# A helical minibinder against a peptidyl-prolyl isomerase

The surface covered by this binder consists mainly of one helical face and a neighboring loop of a peptidyl-prolyl cis-trans isomerase from Alphaproteobacteria. The helical face mixes aromatic rings, small side chains and arginines, and the binder is a 68-residue chain with three helices. All structures and outcomes here are computed, and no experiment supports what is said about binding.

Target sequence: MIRHAACAALGGLLVAACASAPAPSAPTSAPAADLSPQARWEAGQAAYLAWNTRRHGWKTTDSGLQYKVLKRAPASAPRPEPGATVTIHYTGTFIDGRKFDSSRDRGEPATFPLGRLIKGWQEGVPMMRVGERWLFAIPADLAYGNRNRDPIPNGSALLFDIELIAVEGNAVR

Starting binder: QEIDQADLAELRRRFVEIFVQAAERGLTFEELDRALEEFAAEVERRYGRALYDYYRALVDGRTPPPLN

Folding the sequences together gives this model.
Amino acid sequence: MIRHAACAALGGLLVAACASAPAPSAPTSAPAADLSPQARWEAGQAAYLAWNTRRHGWKTTDSGLQYKVLKRAPASAPRPEPGATVTIHYTGTFIDGRKFDSSRDRGEPATFPLGRLIKGWQEGVPMMRVGERWLFAIPADLAYGNRNRDPIPNGSALLFDIELIAVEGNAVR
Amino acid sequence: QEIDQADLAELRRRFVEIFVQAAERGLTFEELDRALEEFAAEVERRYGRALYDYYRALVDGRTPPPLN
């Protein structure tokens, strides 16, 4: 007559499902006060991202990319396809507020093929419509990681204010 | 209001240190958020609205307003 799923055993109810909550990623680590300056920088980045994802208007994707929409565009405005060429204004800073790059300082927007950019942009910019402005908070592993990219310290999260102006190949500019 | 670069550098160090201390002490989101709001209030009191607005934009990840 009926086949029944065995997940509802014993007064425990969803024991297996409840027990599947993600374990902490690591055992309790040494107190941060014993960490090198690099480790303290990385701990600060992680704490910033953990705080930022809970702030009003911020969302986090499955990759860990965080974003907040500042300005929306009409639903008819196009989105870039992955790997498209985009024209944007952007400002990049570290979590301490130091600016490391900005198209606005150069007085004109920049045009890039998305496929040549950091992973956080390759994921995040296609989520935008032309005419939108978003903030991104990008974990280091979606940016430059530990690749010794002066002036970007290893293990840095990057903050970006991105305005999507145009997509190459679309009718809308 | 002109920004003293030594003051800005000090604010940057203090802002990051708030997060480092949060990690060291295991602060909750609410405790960390309160510490950051207290820091923002201190910035406004000591350095004025222009530096506050500038720094608020930076810590929010936004393009800061010009300071001139």

In the starting model, the binder's helix 1 lies along the target from R40 to W51 and also meets the target loop that runs from I95 to R98. Helix 2 faces the target's W51 and R54, while helix 3 reaches G97 in the same loop. Each round makes one change to the current lead, the best design so far, and compares the result with it.

## Helix 2 beside the target's W51 and R54

Round 1 tests D33P. The binder's D33, in helix 2, forms a hydrogen bond with the target's W51. The modelled interaction gets weaker. Proline only grazes W51, and the salt bridge from the binder's E30 to the target's R54 also disappears. Proline cannot accept a hydrogen bond through its side chain and tends to distort helices, either of which could account for the loss.

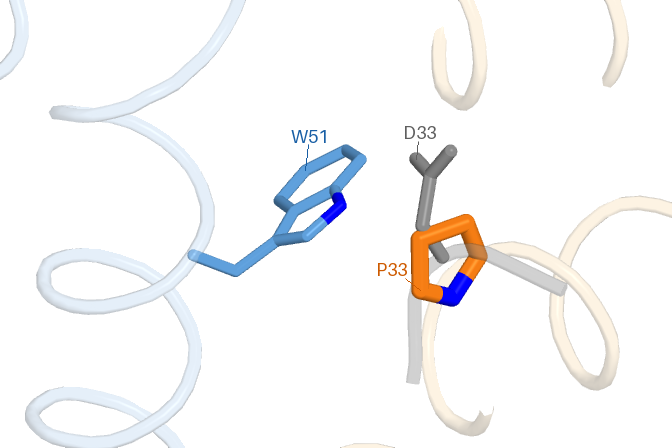
D33P beside the target's W51, with the old side chain in gray, the new one in orange and target residues in blue. Here and below, any dashes link polar atoms that lie close in one sampled model; the text counts only contacts that most of the models share.

In round 2, L36Y replaces a helix 2 leucine that rests against the target's W51. The change is predicted to be harmless. Tyrosine keeps that contact, while the binder's V59 now reaches W51 and its T63 reaches the target's T91. There seems to be room for a ring here but no reward for it, and the starting design remains the current lead.

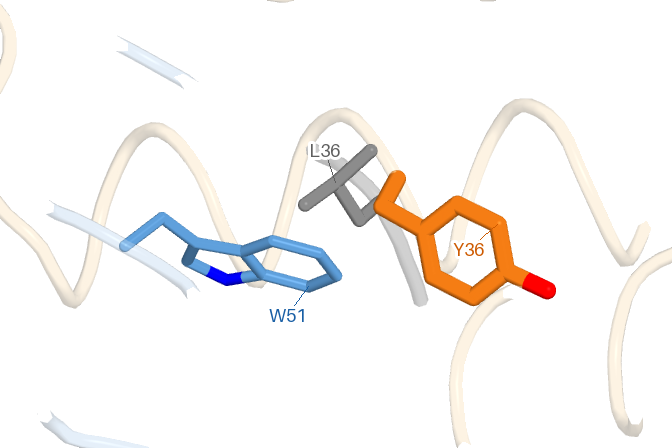
L36Y and the target's W51.

Round 3 shortens an acidic side chain with E30D. The original glutamate, in helix 2, forms a salt bridge with the target's R54. The calculation shows no real preference. Aspartate makes no lasting contact with the target, which suggests that this particular bridge contributes little.

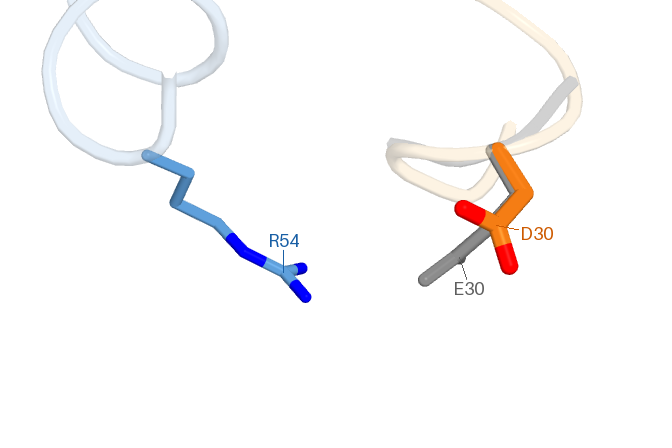
E30D and the target's R54.

With D33N, round 4 removes the charge from the binder residue that hydrogen bonds to the target's W51. The modelled interaction stays about the same. Asparagine preserves the bond, although the bridge from the binder's E30 to the target's R54 is lost. In this design, a neutral hydrogen-bonding group appears to be enough.

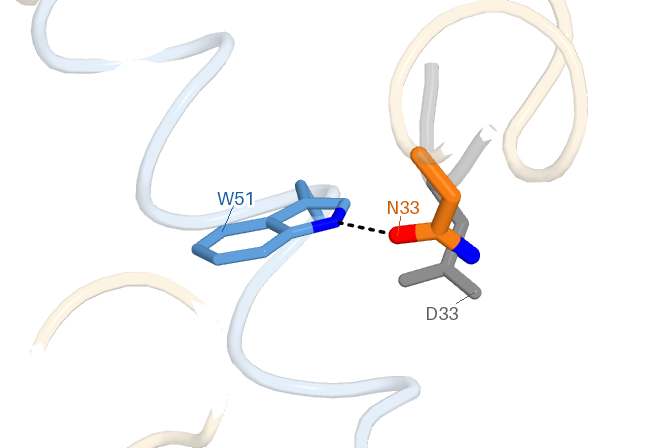
D33N and the target's W51.

Round 5 makes D33S, putting a small hydroxyl side chain in place of the same partner of the target's W51. There is neither a predicted gain nor a predicted loss. Serine also hydrogen bonds to W51, supporting the idea that this bond is what proline lacks. None of the changes so far is kept.

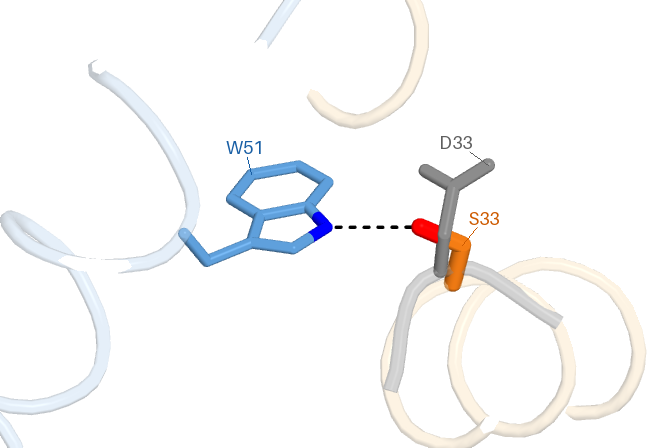
D33S and the target's W51.

Round 6 introduces F29D in helix 2, where the phenylalanine lies against the target's W51 and R54. The modelled interaction gets stronger, and this design becomes the current lead. D29 gives up W51 but stays against R54 and forms a salt bridge with it. The binder's D33 now pairs with R54 too, and the backbone of its G61 hydrogen bonds to the target's W58.

Some contacts disappear: the binder's E30 leaves the target's R54, F15 leaves the target's I95, and E24 leaves the target's A32. The likely explanation for the net gain is that two neighboring carboxylates suit this arginine-rich end of the target helix better than a ring and a carboxylate do.

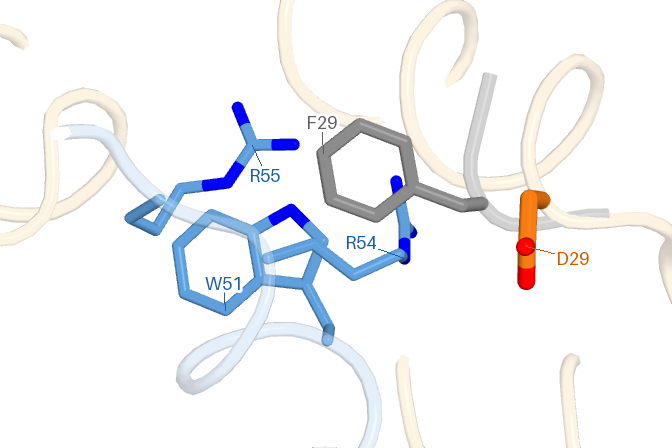
F29D with the target's W51, R54 and R55.

Round 7 lengthens the binder's D33 with D33E. In the current lead, this aspartate hydrogen bonds to the target's W51 and forms salt bridges with its R54 and R55. The change is disfavored by the calculation. Glutamate still bonds to W51 and lies against it, but the bridges are gone, and the binder's D29 fits less closely against R54. Since the charge is unchanged, the extra methylene probably misplaces the carboxylate relative to the arginines.

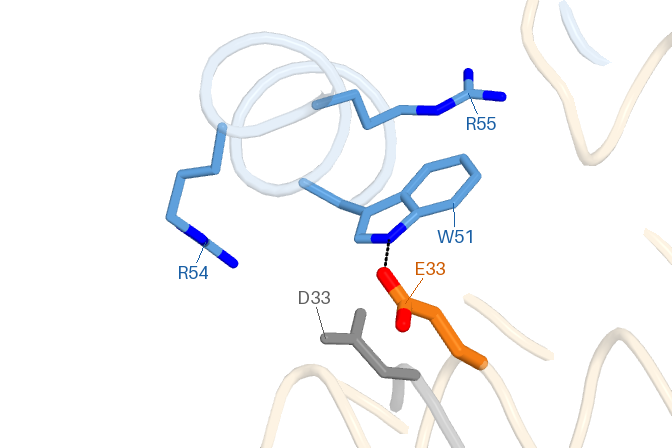
D33E with the target's W51, R54 and R55.

Round 8 applies E38Q to a helix 2 residue that makes no persistent contact with the target. The predicted effect is negligible. Glutamine makes no such contact either, so the charge here seems unimportant to the interface, and the lead keeps E38.

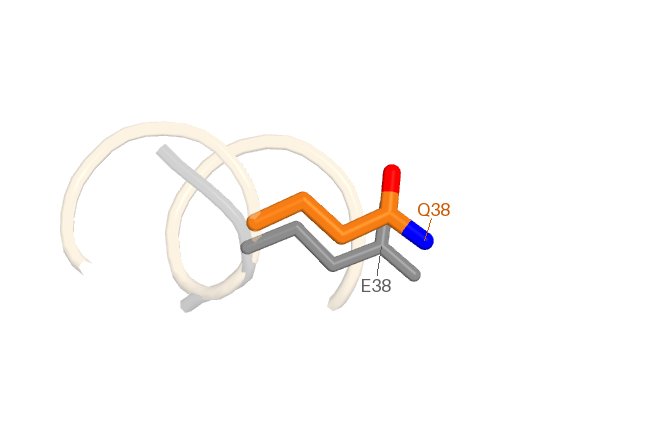
E38Q, with no target residue near enough to be drawn.

## Helix 1 along the target's helical face

Round 9 reverses a charge with E24R. The binder's E24, in helix 1, forms a salt bridge with the target's R40. The result is a large predicted loss. The new arginine touches the target's A33 and hydrogen bonds to its backbone, but it also sits close to the positive charge of R40. The binder's A23 loses its contact with the target's A43. Replacing attraction with repulsion probably costs far more than the new hydrogen bond returns.

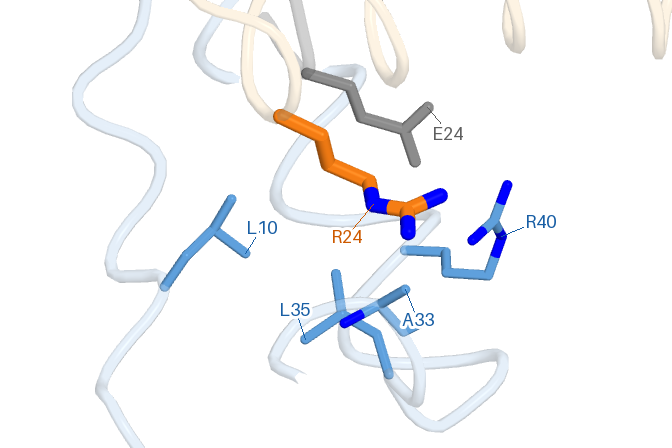
E24R with the target's L10, A33, L35 and R40.

In round 10, V20I adds one carbon to a helix 1 side chain that leans on the target's R40. The modelled interaction is essentially unchanged. Isoleucine makes the same contact, and the binder's F15 regains the target's I95. A modest increase in size appears to fit without helping, and V20 stays in the lead.

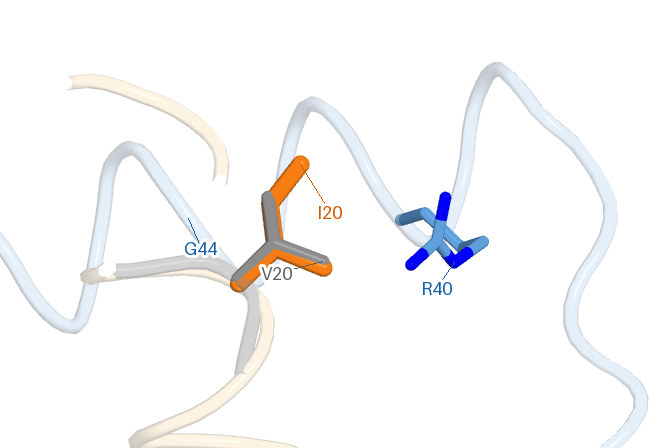
V20I with the target's R40 and G44.

Round 11 makes F19I in helix 1, where the phenylalanine spreads over the target's G44, A47, Y48 and W51. The change is predicted to be very harmful. Isoleucine reaches only A47 and Y48. The binder's V20 and A23 also lose their contacts, as does the bridge from its D33 to the target's R54, and new backbone hydrogen bonds to the target's R55 do not compensate. Small residues such as glycine and alanine leave a hollow on a helix surface, and a flat ring probably fills this one better than a short, branched chain.

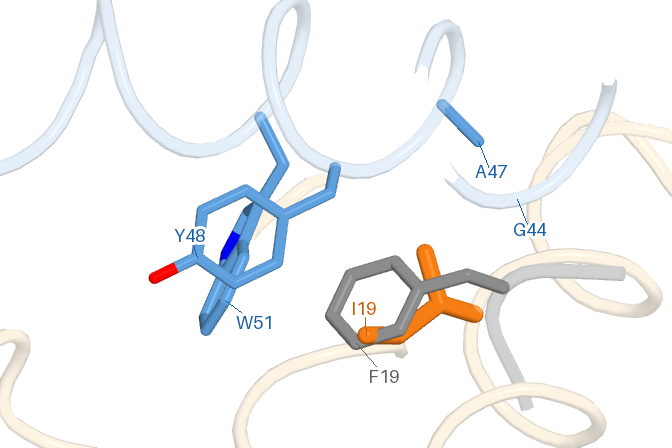
F19I with the target's G44, A47, Y48 and W51.

Round 12 tests F15K, one helical turn away. In the current lead, the binder's F15 sits against the target's Y48 and D96. The modelled interaction gets much weaker. Lysine trades those contacts for a hydrogen bond to the backbone of the target's I95, and the binder settles in a different position. Its D33 no longer pairs with the target's R55, and its G61 loses the target's W58. The ring likely helps seat helix 1 between the target's helix and loop, a job that a flexible, charged chain does poorly.

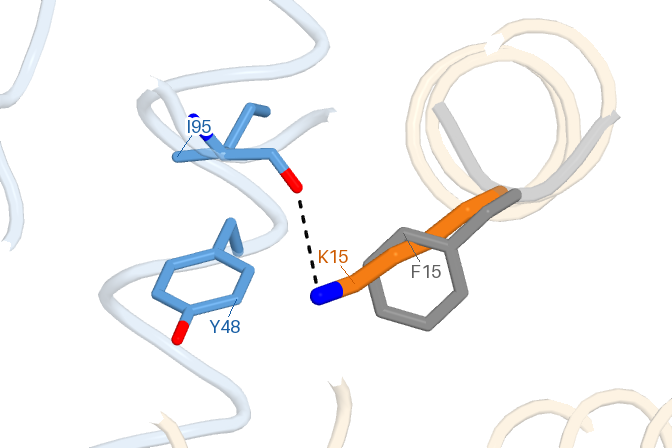
F15K with the target's Y48 and I95, showing the old binder superimposed on the new binding position.

## Side chains facing the target's arginines

Round 13 returns to D33S, now in the design carrying D29. Here the binder's D33 engages the target's W51, R54 and R55. The calculation disfavors the change. Serine forms no salt bridges and scarcely reaches W51. The same substitution is harmless in the round 5 prediction, where D33 has no bridges to lose, so F29D seems to have given this position a more demanding role. A result obtained in one design need not hold after a neighbor changes.

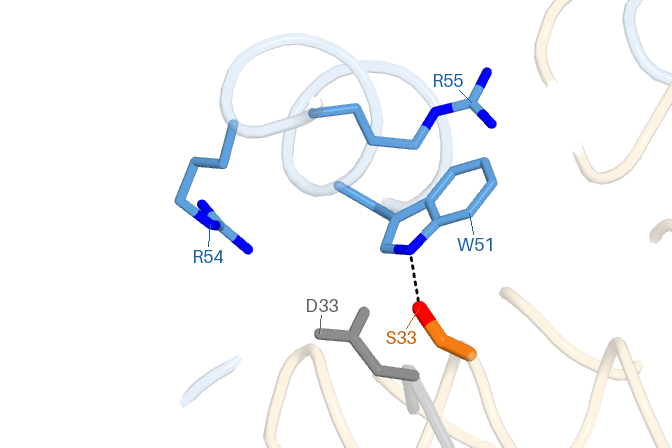
D33S with the target's W51, R54 and R55.

Round 14 makes V20Y, placing a large ring where the binder's valine meets the target's R40. The predicted loss is severe. Tyrosine touches more of the target, including L35, R40 and A43, but the binder's A23 is parted from A43 and its E24 no longer forms a salt bridge with R40. Given that isoleucine is tolerated, tyrosine is probably too bulky and crowds out its neighbors. A wider contact at one position can mean a poorer interface overall.

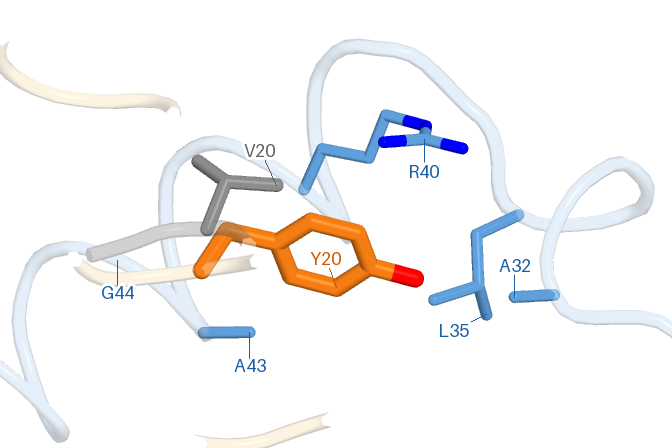
V20Y with the target's A32, L35, R40, A43 and G44.

In round 15, D33Q puts a longer, neutral amide in place of the binder aspartate that bonds to the target's W51, R54 and R55. The modelled interaction weakens. Glutamine has only marginal contact with W51 and forms no bridges. The backbone of the binder's V59 and D60 gains hydrogen bonds to R55, while G61 loses its bond to the target's W58. Together with the glutamate and serine results, this suggests that the current lead needs both the charge and the short reach of aspartate.

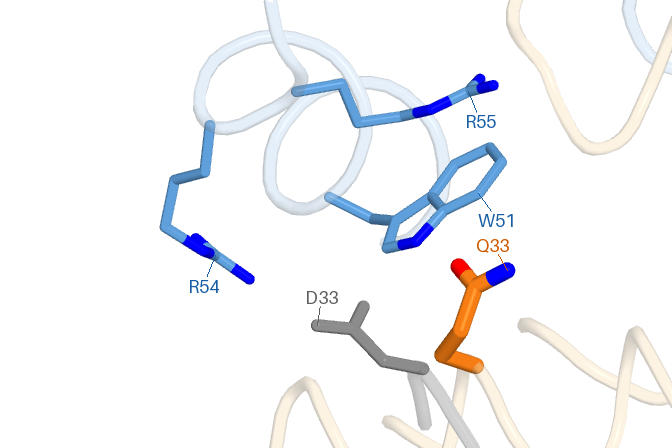
D33Q with the target's W51, R54 and R55.

## Helix 3 and the target loop around D96

Round 16 tests D60R in helix 3, where the aspartate only brushes the target's R55. The change is predicted to be harmful. Arginine's contact with R55 is just as faint, and the binder's F15 regains the target's I95, so the contacts do not explain the result. A positive charge near the target's arginines may be unfavorable even at a distance.

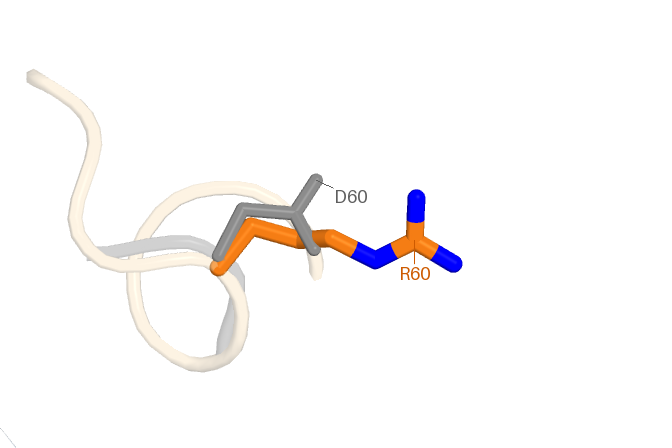
D60R, with no target residue near enough to be drawn.

Round 17 makes R12Y in helix 1, at a residue lying against D96 and R98 of the target loop. The calculation is indifferent to the exchange. Tyrosine keeps both contacts. In helix 3, the binder's Y54 gains a hydrogen bond to the backbone of D96, and L58 comes to rest against that residue. Position 12 seems to supply surface contact more than a necessary charge, and the lead retains R12.

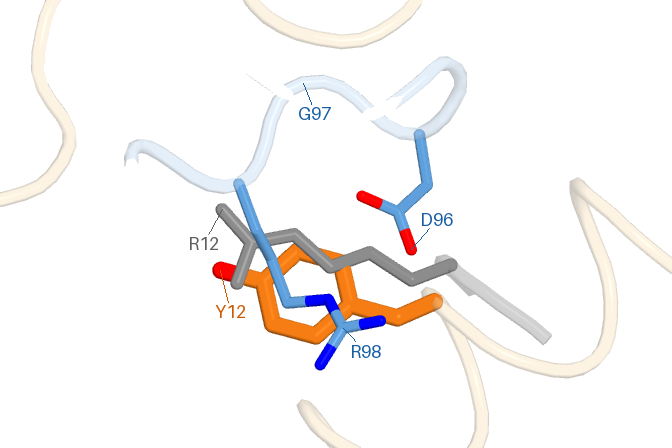
R12Y with the target's D96, G97 and R98.

Round 18 removes a hydroxyl with Y55F, at a helix 3 position that has no stable contact with the target. The change is favored by the calculation and enters the current lead. Phenylalanine has no stable contact either, but the binder's Y54 now hydrogen bonds to the backbone of the target's D96, L58 lies against D96, and E24 fits more closely against the target's R40. The effect is presumably indirect, perhaps through how helix 3 sits within the binder. The same Y54 and L58 contacts appear in round 17 without a predicted gain, so they are not a full explanation.

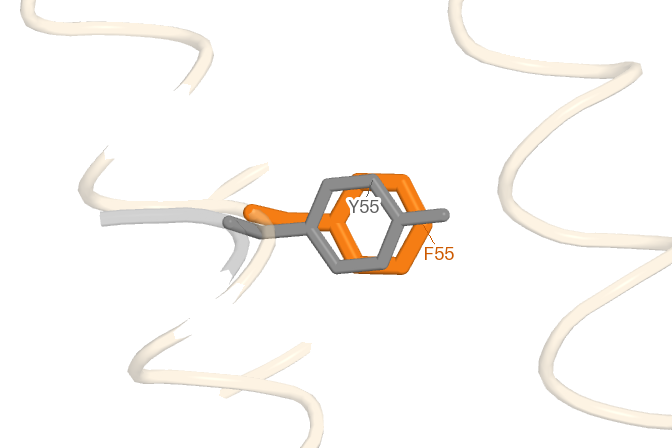
Y55F, with no target residue near enough to be drawn.

## The resulting design and what the target wants

The best design carries F29D + Y55F. Its modelled interaction is much stronger than that of the starting binder, and its interface is predicted with confidence.

Final binder: QEIDQADLAELRRRFVEIFVQAAERGLTDEELDRALEEFAAEVERRYGRALYDYFRALVDGRTPPPLN

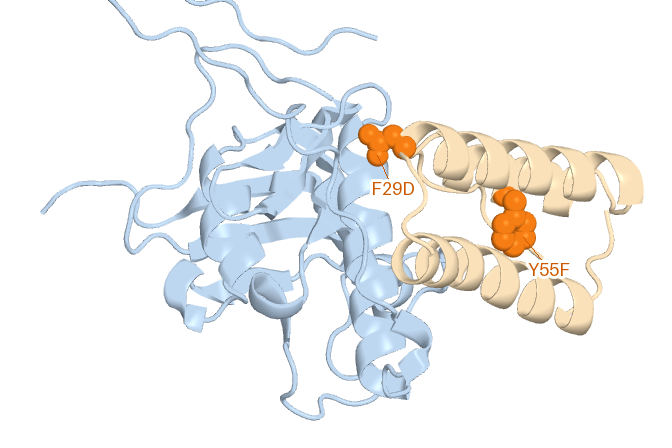
The whole final complex, with the target in pale blue, the binder in pale orange and the side chains changed from the start as orange spheres.

The predictions favor an aromatic center with acidic residues on either side. At the center, the binder's F15 meets the target's Y48 and D96, and F19 covers the target's G44, A47, Y48 and W51. On one side, the binder's E24 pairs with the target's R40, next to a compact hydrophobic residue at position 20, either valine or isoleucine. On the other, aspartates at binder positions 29 and 33 pair with the target's R54, and D33 also reaches R55 and W51. In helix 3, phenylalanine is favored over tyrosine at position 55, although it makes no lasting contact with the target.

The calculations leave some freedom at binder positions 12, 30, 36 and 38, each of which tolerates the one substitution tried. The binder's V16, E17, A23, L32, Y54, L58 and G61 also contact the target in the model, but their preferences are untested.

The predictions argue against lysine at binder position 15, isoleucine at 19, a bulky ring at 20, and arginine at 24 or 60. They also disfavor proline at 33 and, once D29 is present, a longer or neutral side chain in place of D33.